# Reshaping a nanobody interface on TsaE

The target was TsaE, a tRNA threonylcarbamoyladenosine biosynthesis protein from Magnetococcaceae. The site lay across a face of beta strands and the adjoining loops.

Target sequence: MAAEGMLLTSESEEETARIAAALAQCVFEQTPEGLVIALHGDLGAGKTAFARGFVYAMGTPESTAVTSPTFTLLNPYEQGRMPLFHYDLYRLADAEELTLAGADEPLDGRSGAALVEWPQRAAELLPVDRLEITLAHQSPEQPNLRAVRFAALGPRSAAVLNALQTQWNSNRP

Starting nanobody: QVQLQESGGGLVQPGGSLRLSCAASGTSVKDNEMGWYRQAPGKERELVASIFPSGVTVYAESVEGRFTISRDNVKNTLYLQMNSLKPEDTAMYYCRDFYRESWGQGTQVTVSS

Predicted starting complex, target first:
């Protein structure tokens, strides 16, 4: 039975990055043509650690700084095992800005992996089959604990999520 | 101006059932990820279940198969059906809107023999 939703708990930015790395491997193996991953979470929820773990696991050298492209909208990473596109849409006024900037093609989910922060700013451009991820503090009293929640919205994203569930359970201490 | 009002808690014997409700205003249970957390005495709040706008649900391992999160989009109300309750489920249960990062005031569930 394919997983549509999954919950993982992370105790640190390092563990958040390891979750992202495991997901990256599953994306490469299950959807090598690409997948859109919508990443939700407020400031400080661990989105940068997630993005860094994902980008490095795809083979980008660790000497490359991974930061959110808040002003540039998009950082492409083409040195890894597949094309990878890191979006930060916080400043996007409307989805047409992406089209006018020539940055919309990777959001089809078929031109590489697209990791999209603030995805609601361009929701109409996102494919139905995508992986939704929400990072949120699990407890107000422990800021390092994260609940990482996944929702697969179609068959390709479900295949990736199912693979992640299997891989993560096999690698648990 | 998000307001979340939990209800439905109480005292129940092990193996029993309860249904919690969270009436929401100033937010939309249809459009925003919503969830239930709990906090046992001396413990930290932990996520119990959440529901995405798509209707996809996720559960903590400790409650999977026993608890069901759901919503009524017309009444703008979130629910938690709790079956096969155990003493370790004793906690204050809180409703959360993840988009606005708002919490309710909680409803107490006590499972004791």
């Amino acid at each position: 039975m394919a997983a549509e939703g999954m919950l993982l708990t992370s105790e640190s930015e390092e563990e958040t990055a390891r979750i992202a790395a495991a997901l990256a491997q599953c994306v490469f193996e299950q959807t090598p043509e690409g997948l859109v991953i919508a990443l939700h979470g407020d400031l400080g929820a661990g989105k940068t650690a997630f993005a860094r773990g994902f980008v490095y696991a795809m083979g980008t050298p660790e000497s490359t700084a991974v930061t959110s492209p808040t002003f540039t909208l998009l950082n492409p990473y083409e040195q890894g095992r597949m094309p990878l596109f890191h979006y930060d849409l916080y400043r996007l006024a409307d989805a047409e800005e992406l089209t006018l900037a020539g940055a919309d093609e990777p959001l089809d989910g078929r031109s590489g992996a697209a990791l999209v922060e603030w995805p609601q700013r361009a929701a109409e451009l996102l494919p139905v089959d995508r992986l939704e991820i929400t990072l949120a503090h699990q407890s107000p009293e422990q800021p390092n604990l994260r609940a990482v929640r996944f929702a697969a919205l179609g068959p390709r994203s479900a295949a990736v999520l199912n693979a992640l569930q299997t891989q993560w359970n096999s690698n648990r201490p | 101006q998000v307001q979340l009002q939990e209800s439905g808690g109480g005292l129940v014997q092990p193996g029993g059932s309860l249904r919690l409700s969270c009436a929401a205003s100033g937010t939309s249970v249809k459009d925003n990820e919503m969830g239930w957390y709990r906090q046992a005495p001396g413990k930290e709040r932990e996520l119990v279940a959440s529901i995405f706008p798509s209707g996809v649900t996720v559960y903590a391992e400790s409650v999977e198969g026993r608890f069901t999160i759901s919503r009524d989009n017309v009444k703008n109300t979130l629910y938690l059906q709790m079956n096969s309750l155990k003493p370790e489920d004793t906690a204050m249960y809180y409703c959360r809107d993840f988009y606005r990062e708002s919490w309710g005031q909680g409803t107490q569930v006590t499972v004791s023999s």

All structures and outcomes here were predicted computationally, without experimental testing. Residues are numbered sequentially along each chain, not by an antibody scheme. Each step mutated the template, the best design up to that point.

## The strand face around the target's Arg149

The first step, V58N, replaced a CDR2 valine that rested against the target's Gly5, Met6 and Arg149. Our model estimated that it sharply diminished binding. No reliable pose emerged, perhaps because a polar amide suited this close-packed patch poorly.

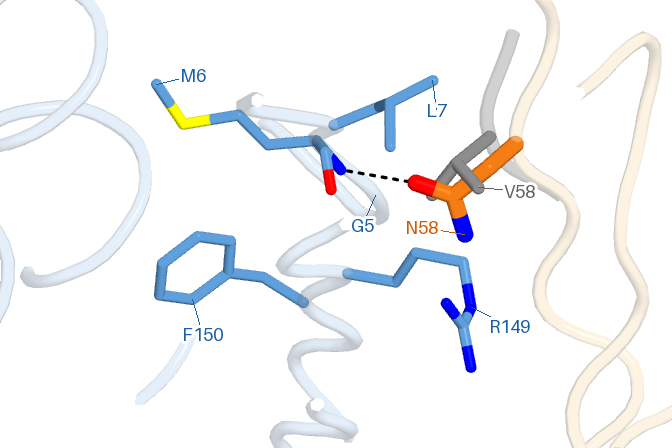
V58N near the target's Gly5, Met6 and Arg149, with the old side chain gray, the new one orange and target residues blue. In every panel, a dashed line is a polar contact in that particular model; only those that persist from model to model count as bonds in the text.

In CDR3, F98L removed a ring that lay on the target's Ala136 and Arg149. The variant was predicted to gain affinity and became the template. Leu98 touched only Arg149, while the binder's Tyr99 reached the target's His40 and Thr134. Shedding the ring may have let the loop settle closer.

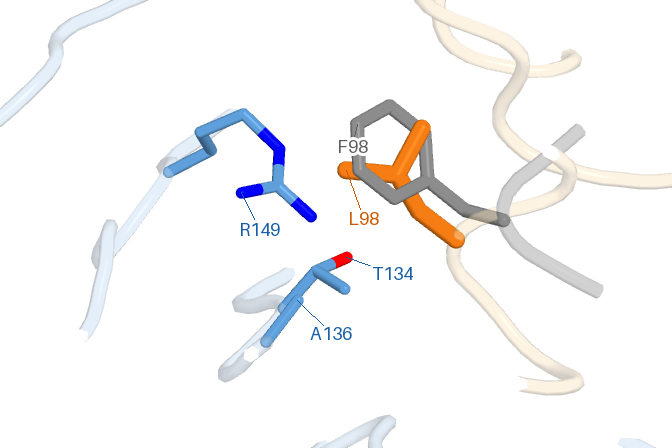
F98L with the target's Thr134, Ala136 and Arg149.

V56S changed a CDR2 valine nestled against the target's Glu4 and Ala151. The modelled association was strongly disfavored relative to the template. The complex had no dependable pose, possibly because serine offered too little nonpolar surface.

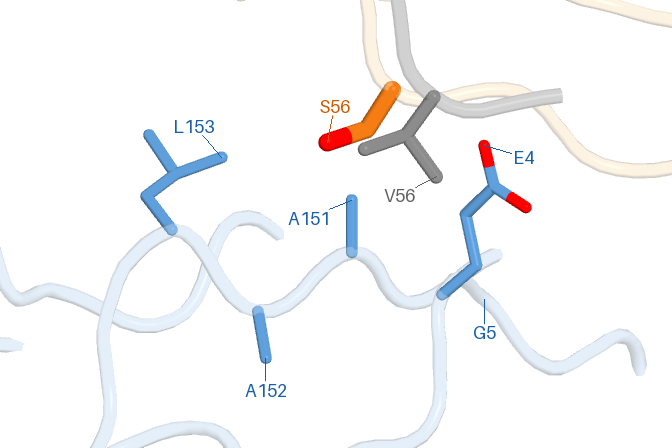
V56S near the target's Glu4, Ala151 and Leu153.

Nearby, S54L enlarged a serine that only grazed the target's Leu153. Our model estimated a steep drop in binding. Leucine made the same marginal contact, leaving the loss unexplained.

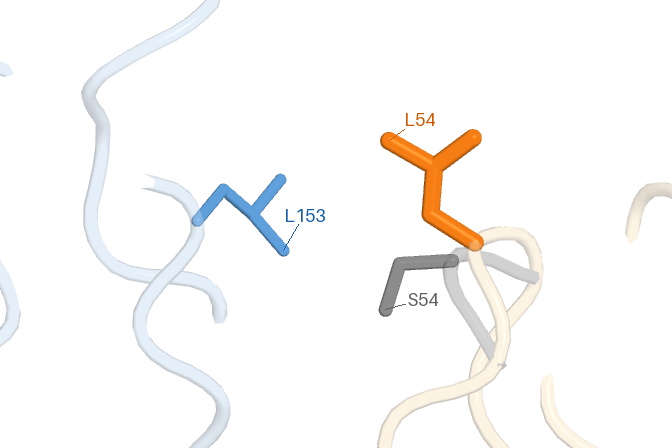
S54L beside the target's Leu153.

V56L revisited the valine against the target's Glu4 and Ala151. This variant was expected to lose much of its affinity. Again no convincing pose was found. Since leucine is also hydrophobic, shape probably mattered: valine branches right next to the backbone, whereas leucine branches farther out.

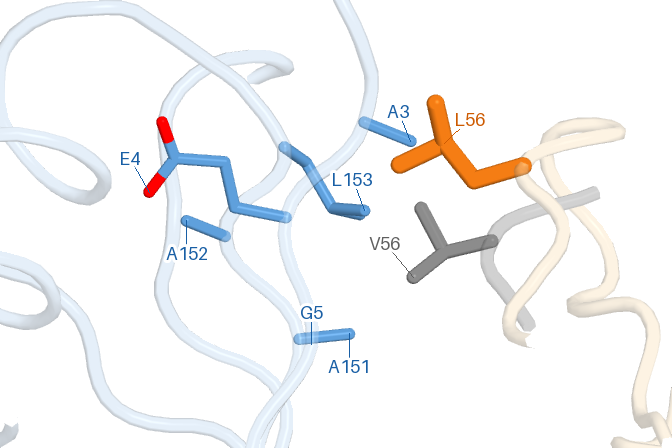
V56L among the target's Glu4, Gly5 and Ala151.

## The acidic loops and the central arginine

R100L replaced a CDR3 arginine that brushed the target's Asp42. The computed association was disfavored relative to the template. Leucine remained just as peripheral, so the cost may have come from losing a positive charge near an acid.

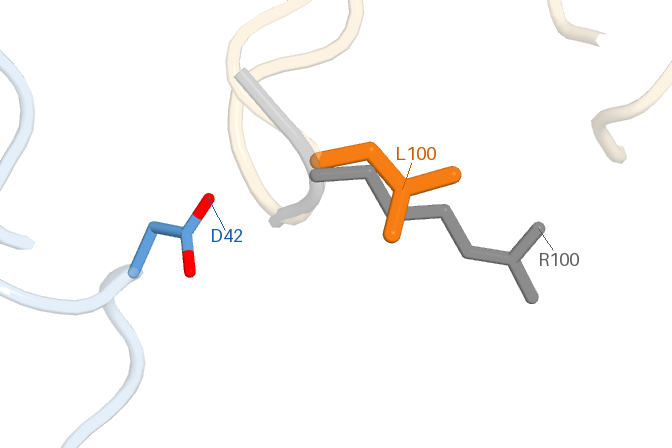
R100L near the target's Asp42.

L98E put an acid in place of the leucine lying on the target's Arg149. Our model estimated that it boosted binding, and it was carried forward. Glu98 kept the packing and added a salt bridge, and the binder's Tyr37 gained a hydrogen bond to the same arginine. Charge pairing probably outweighed two backbone hydrogen bonds lost elsewhere.

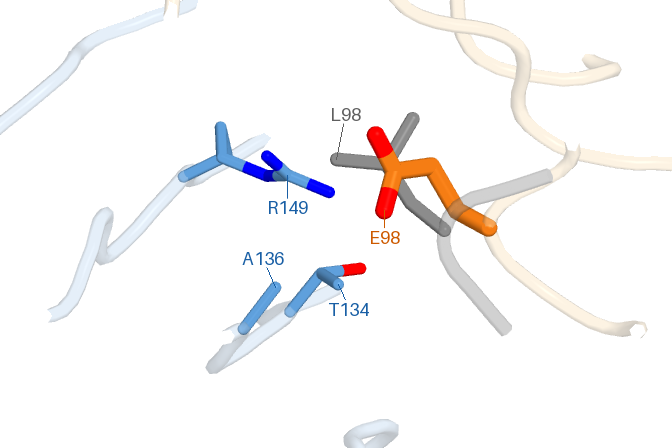
L98E with the target's Thr134, Ala136 and Arg149.

Y59R altered a CDR2 tyrosine that skimmed the target's Leu7. The variant was predicted to keep about the same affinity, and the template stayed. Arg59 formed a salt bridge with the target's Glu4, but the binder's Arg45 lost its packing on the target's Gln138. These changes may have offset each other.

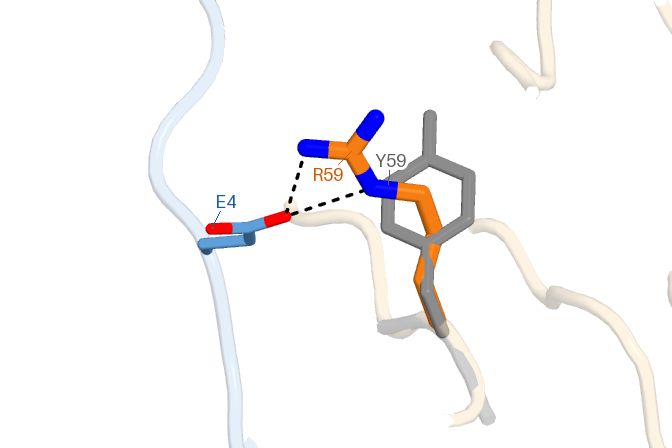
Y59R and the target's Glu4.

Y99W/E101N changed two CDR3 residues: a tyrosine then resting on the target's Gln120, and a glutamate against its Asp42. The modelled association was favored, making this the new template. Trp99 spanned the target's His40 and Gln120 and hydrogen-bonded to Thr134. Asn101 hydrogen-bonded to Asp42, and the binder's Arg96 regained a hydrogen bond to the backbone of the target's His137. A broader ring and one less acid near Asp42 could both have helped, but this step could not separate them.

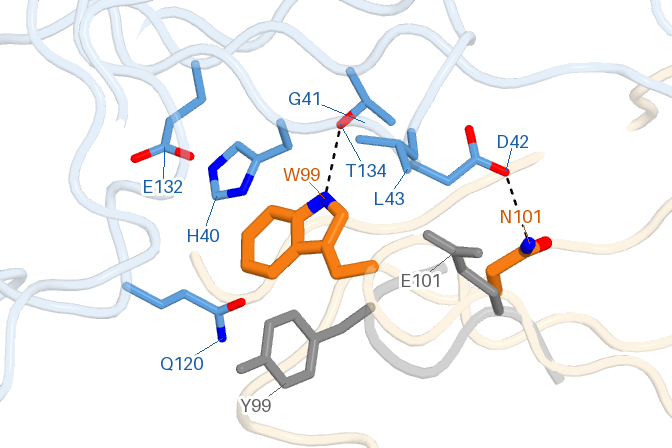
Y99W/E101N with the target's His40, Asp42, Gln120 and Thr134.

## The CDR3 contacts and the flanking loops

E98F/W99F replaced both the glutamate paired with the target's Arg149 and the tryptophan on its His40, Gln120 and Thr134. Our model estimated that binding fell sharply. Phe98 lay on Ala136 and Arg149 but could form no salt bridge, and Phe99 found no lasting contact. The binder's Tyr37 also lost its hydrogen bond. Either mutation could have been responsible.

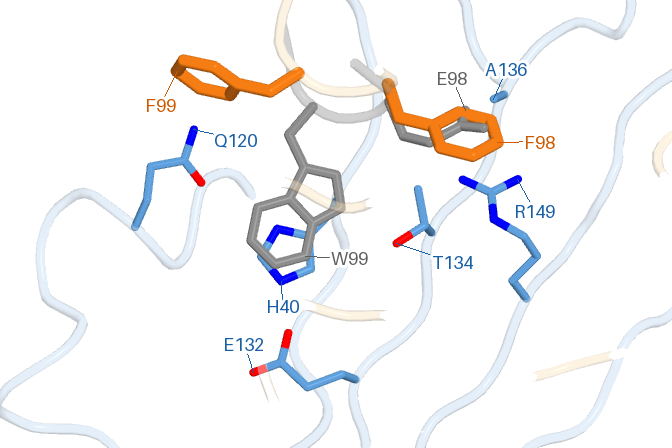
E98F/W99F with the target's His40, Gln120, Thr134, Ala136 and Arg149.

T57R/R96W changed a CDR2 threonine that scarcely met the target's Gly5, and a CDR3 arginine that bonded to the target's Asp42 and His137 backbone. The variant was predicted to lose affinity heavily. Arg57 stayed marginal, while Trp96 gave up both polar links and leaned on the target's Arg149, where the binder's Val58 and Glu98 lost their packing. This suggested position 96 as the cause, although it was not tested alone.

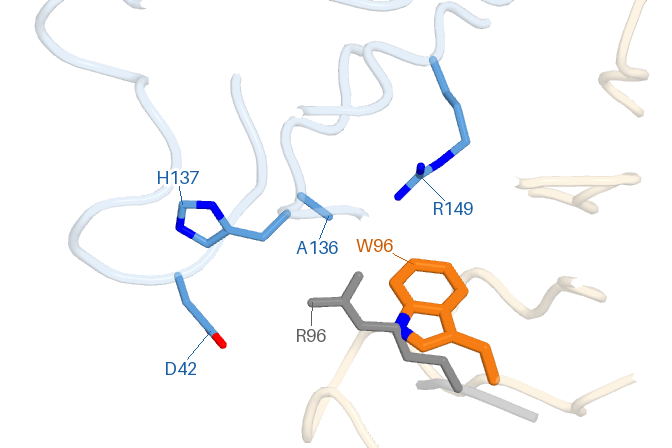
R96W with the target's Asp42, His137 and Arg149.

V56I/T57I mutated the valine on the target's Glu4 and Ala151, along with the threonine at the fringe of its Gly5. The computed association was on par with the template, which was retained. Ile56 preserved both contacts, and Ile57 made no stable ones. Isoleucine shares valine's branching next to the backbone, which may be why it was tolerated where serine and leucine were not.

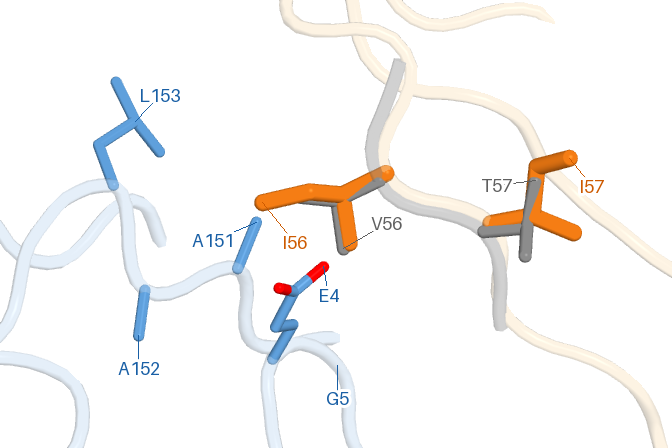
V56I/T57I near the target's Glu4, Gly5 and Ala151.

E98Y exchanged only the glutamate bridging to the target's Arg149. Our model estimated that it greatly diminished binding. Tyr98 covered Ala136 and Arg149, but the salt bridge vanished, as did hydrogen bonds from the binder's Tyr37 and Leu47. With leucine also having outperformed phenylalanine, aromatic bulk seemed a liability here, beyond the missing charge.

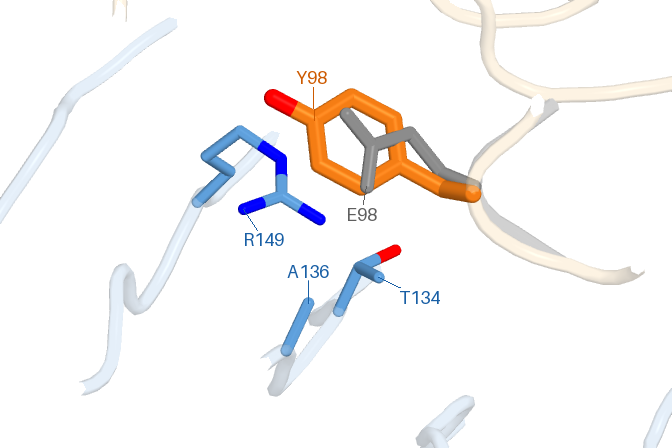
E98Y with the target's Thr134, Ala136 and Arg149.

In CDR1, N32S shortened an asparagine that lightly touched the target's Gln120. Affinity was expected to stay about level, and the template was kept. Serine made no persistent contact, suggesting that this side chain had contributed little.

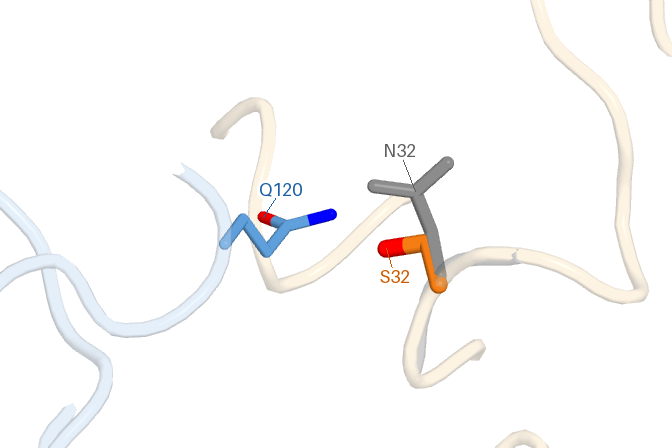
N32S near the target's Gln120.

W99D replaced the tryptophan that engaged the target's His40, Gln120 and Thr134. The modelled association was disfavored relative to the template. Asp99 merely grazed the target's Asp42, and the binder's Asn101 stopped packing there. Losing the ring and bringing two acids together probably both hurt.

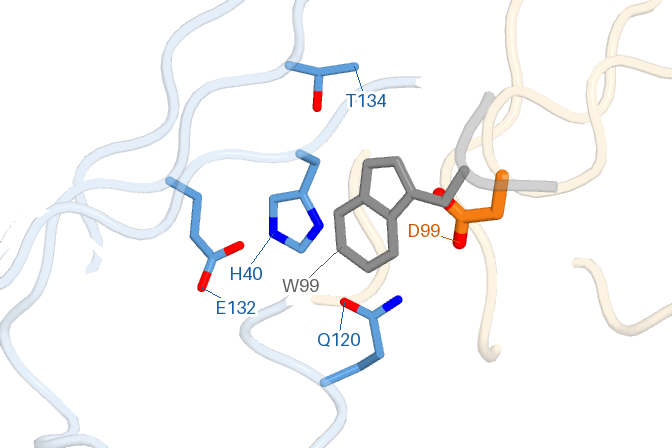
W99D with the target's His40, Gln120 and Thr134.

## The whole interface

The best design carried F98E/Y99W/E101N, all in CDR3. It was predicted to bind far better than the starting nanobody, with a confidently modelled interface.

Final sequence: QVQLQESGGGLVQPGGSLRLSCAASGTSVKDNEMGWYRQAPGKERELVASIFPSGVTVYAESVEGRFTISRDNVKNTLYLQMNSLKPEDTAMYYCRDEWRNSWGQGTQVTVSS

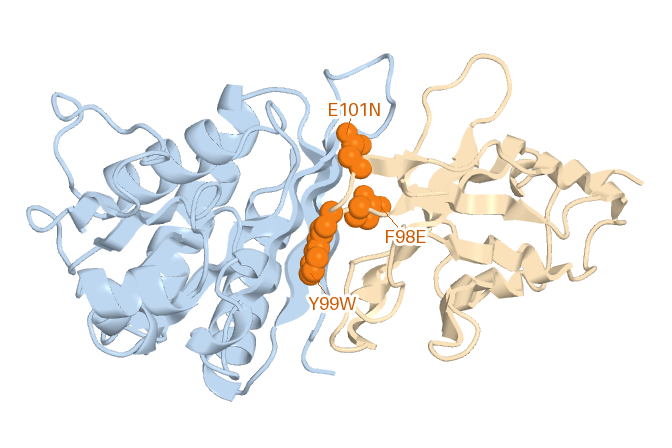
The final complex, with the target pale blue, the binder pale orange and the mutated side chains as orange spheres.

The predictions favored a binder that surrounded the target's Arg149, with the acids Glu33 and Glu98 pairing with it, Tyr37 hydrogen-bonding to it, and Leu47, Phe52 and Val58 packing against it. In CDR2, they favored a beta-branched hydrophobic residue at position 56 and valine over asparagine at 58. In CDR3, they favored the broad ring of Trp99 across the target's His40 and Gln120, with the binder's positive Arg96 and neutral Asn101 facing the target's Asp42.

They argued against aromatics at binder position 98, an acid at 99, serine or leucine at 56, and leucine at 54 or 100. Those last two positions showed that even a residue making little contact could be costly to change.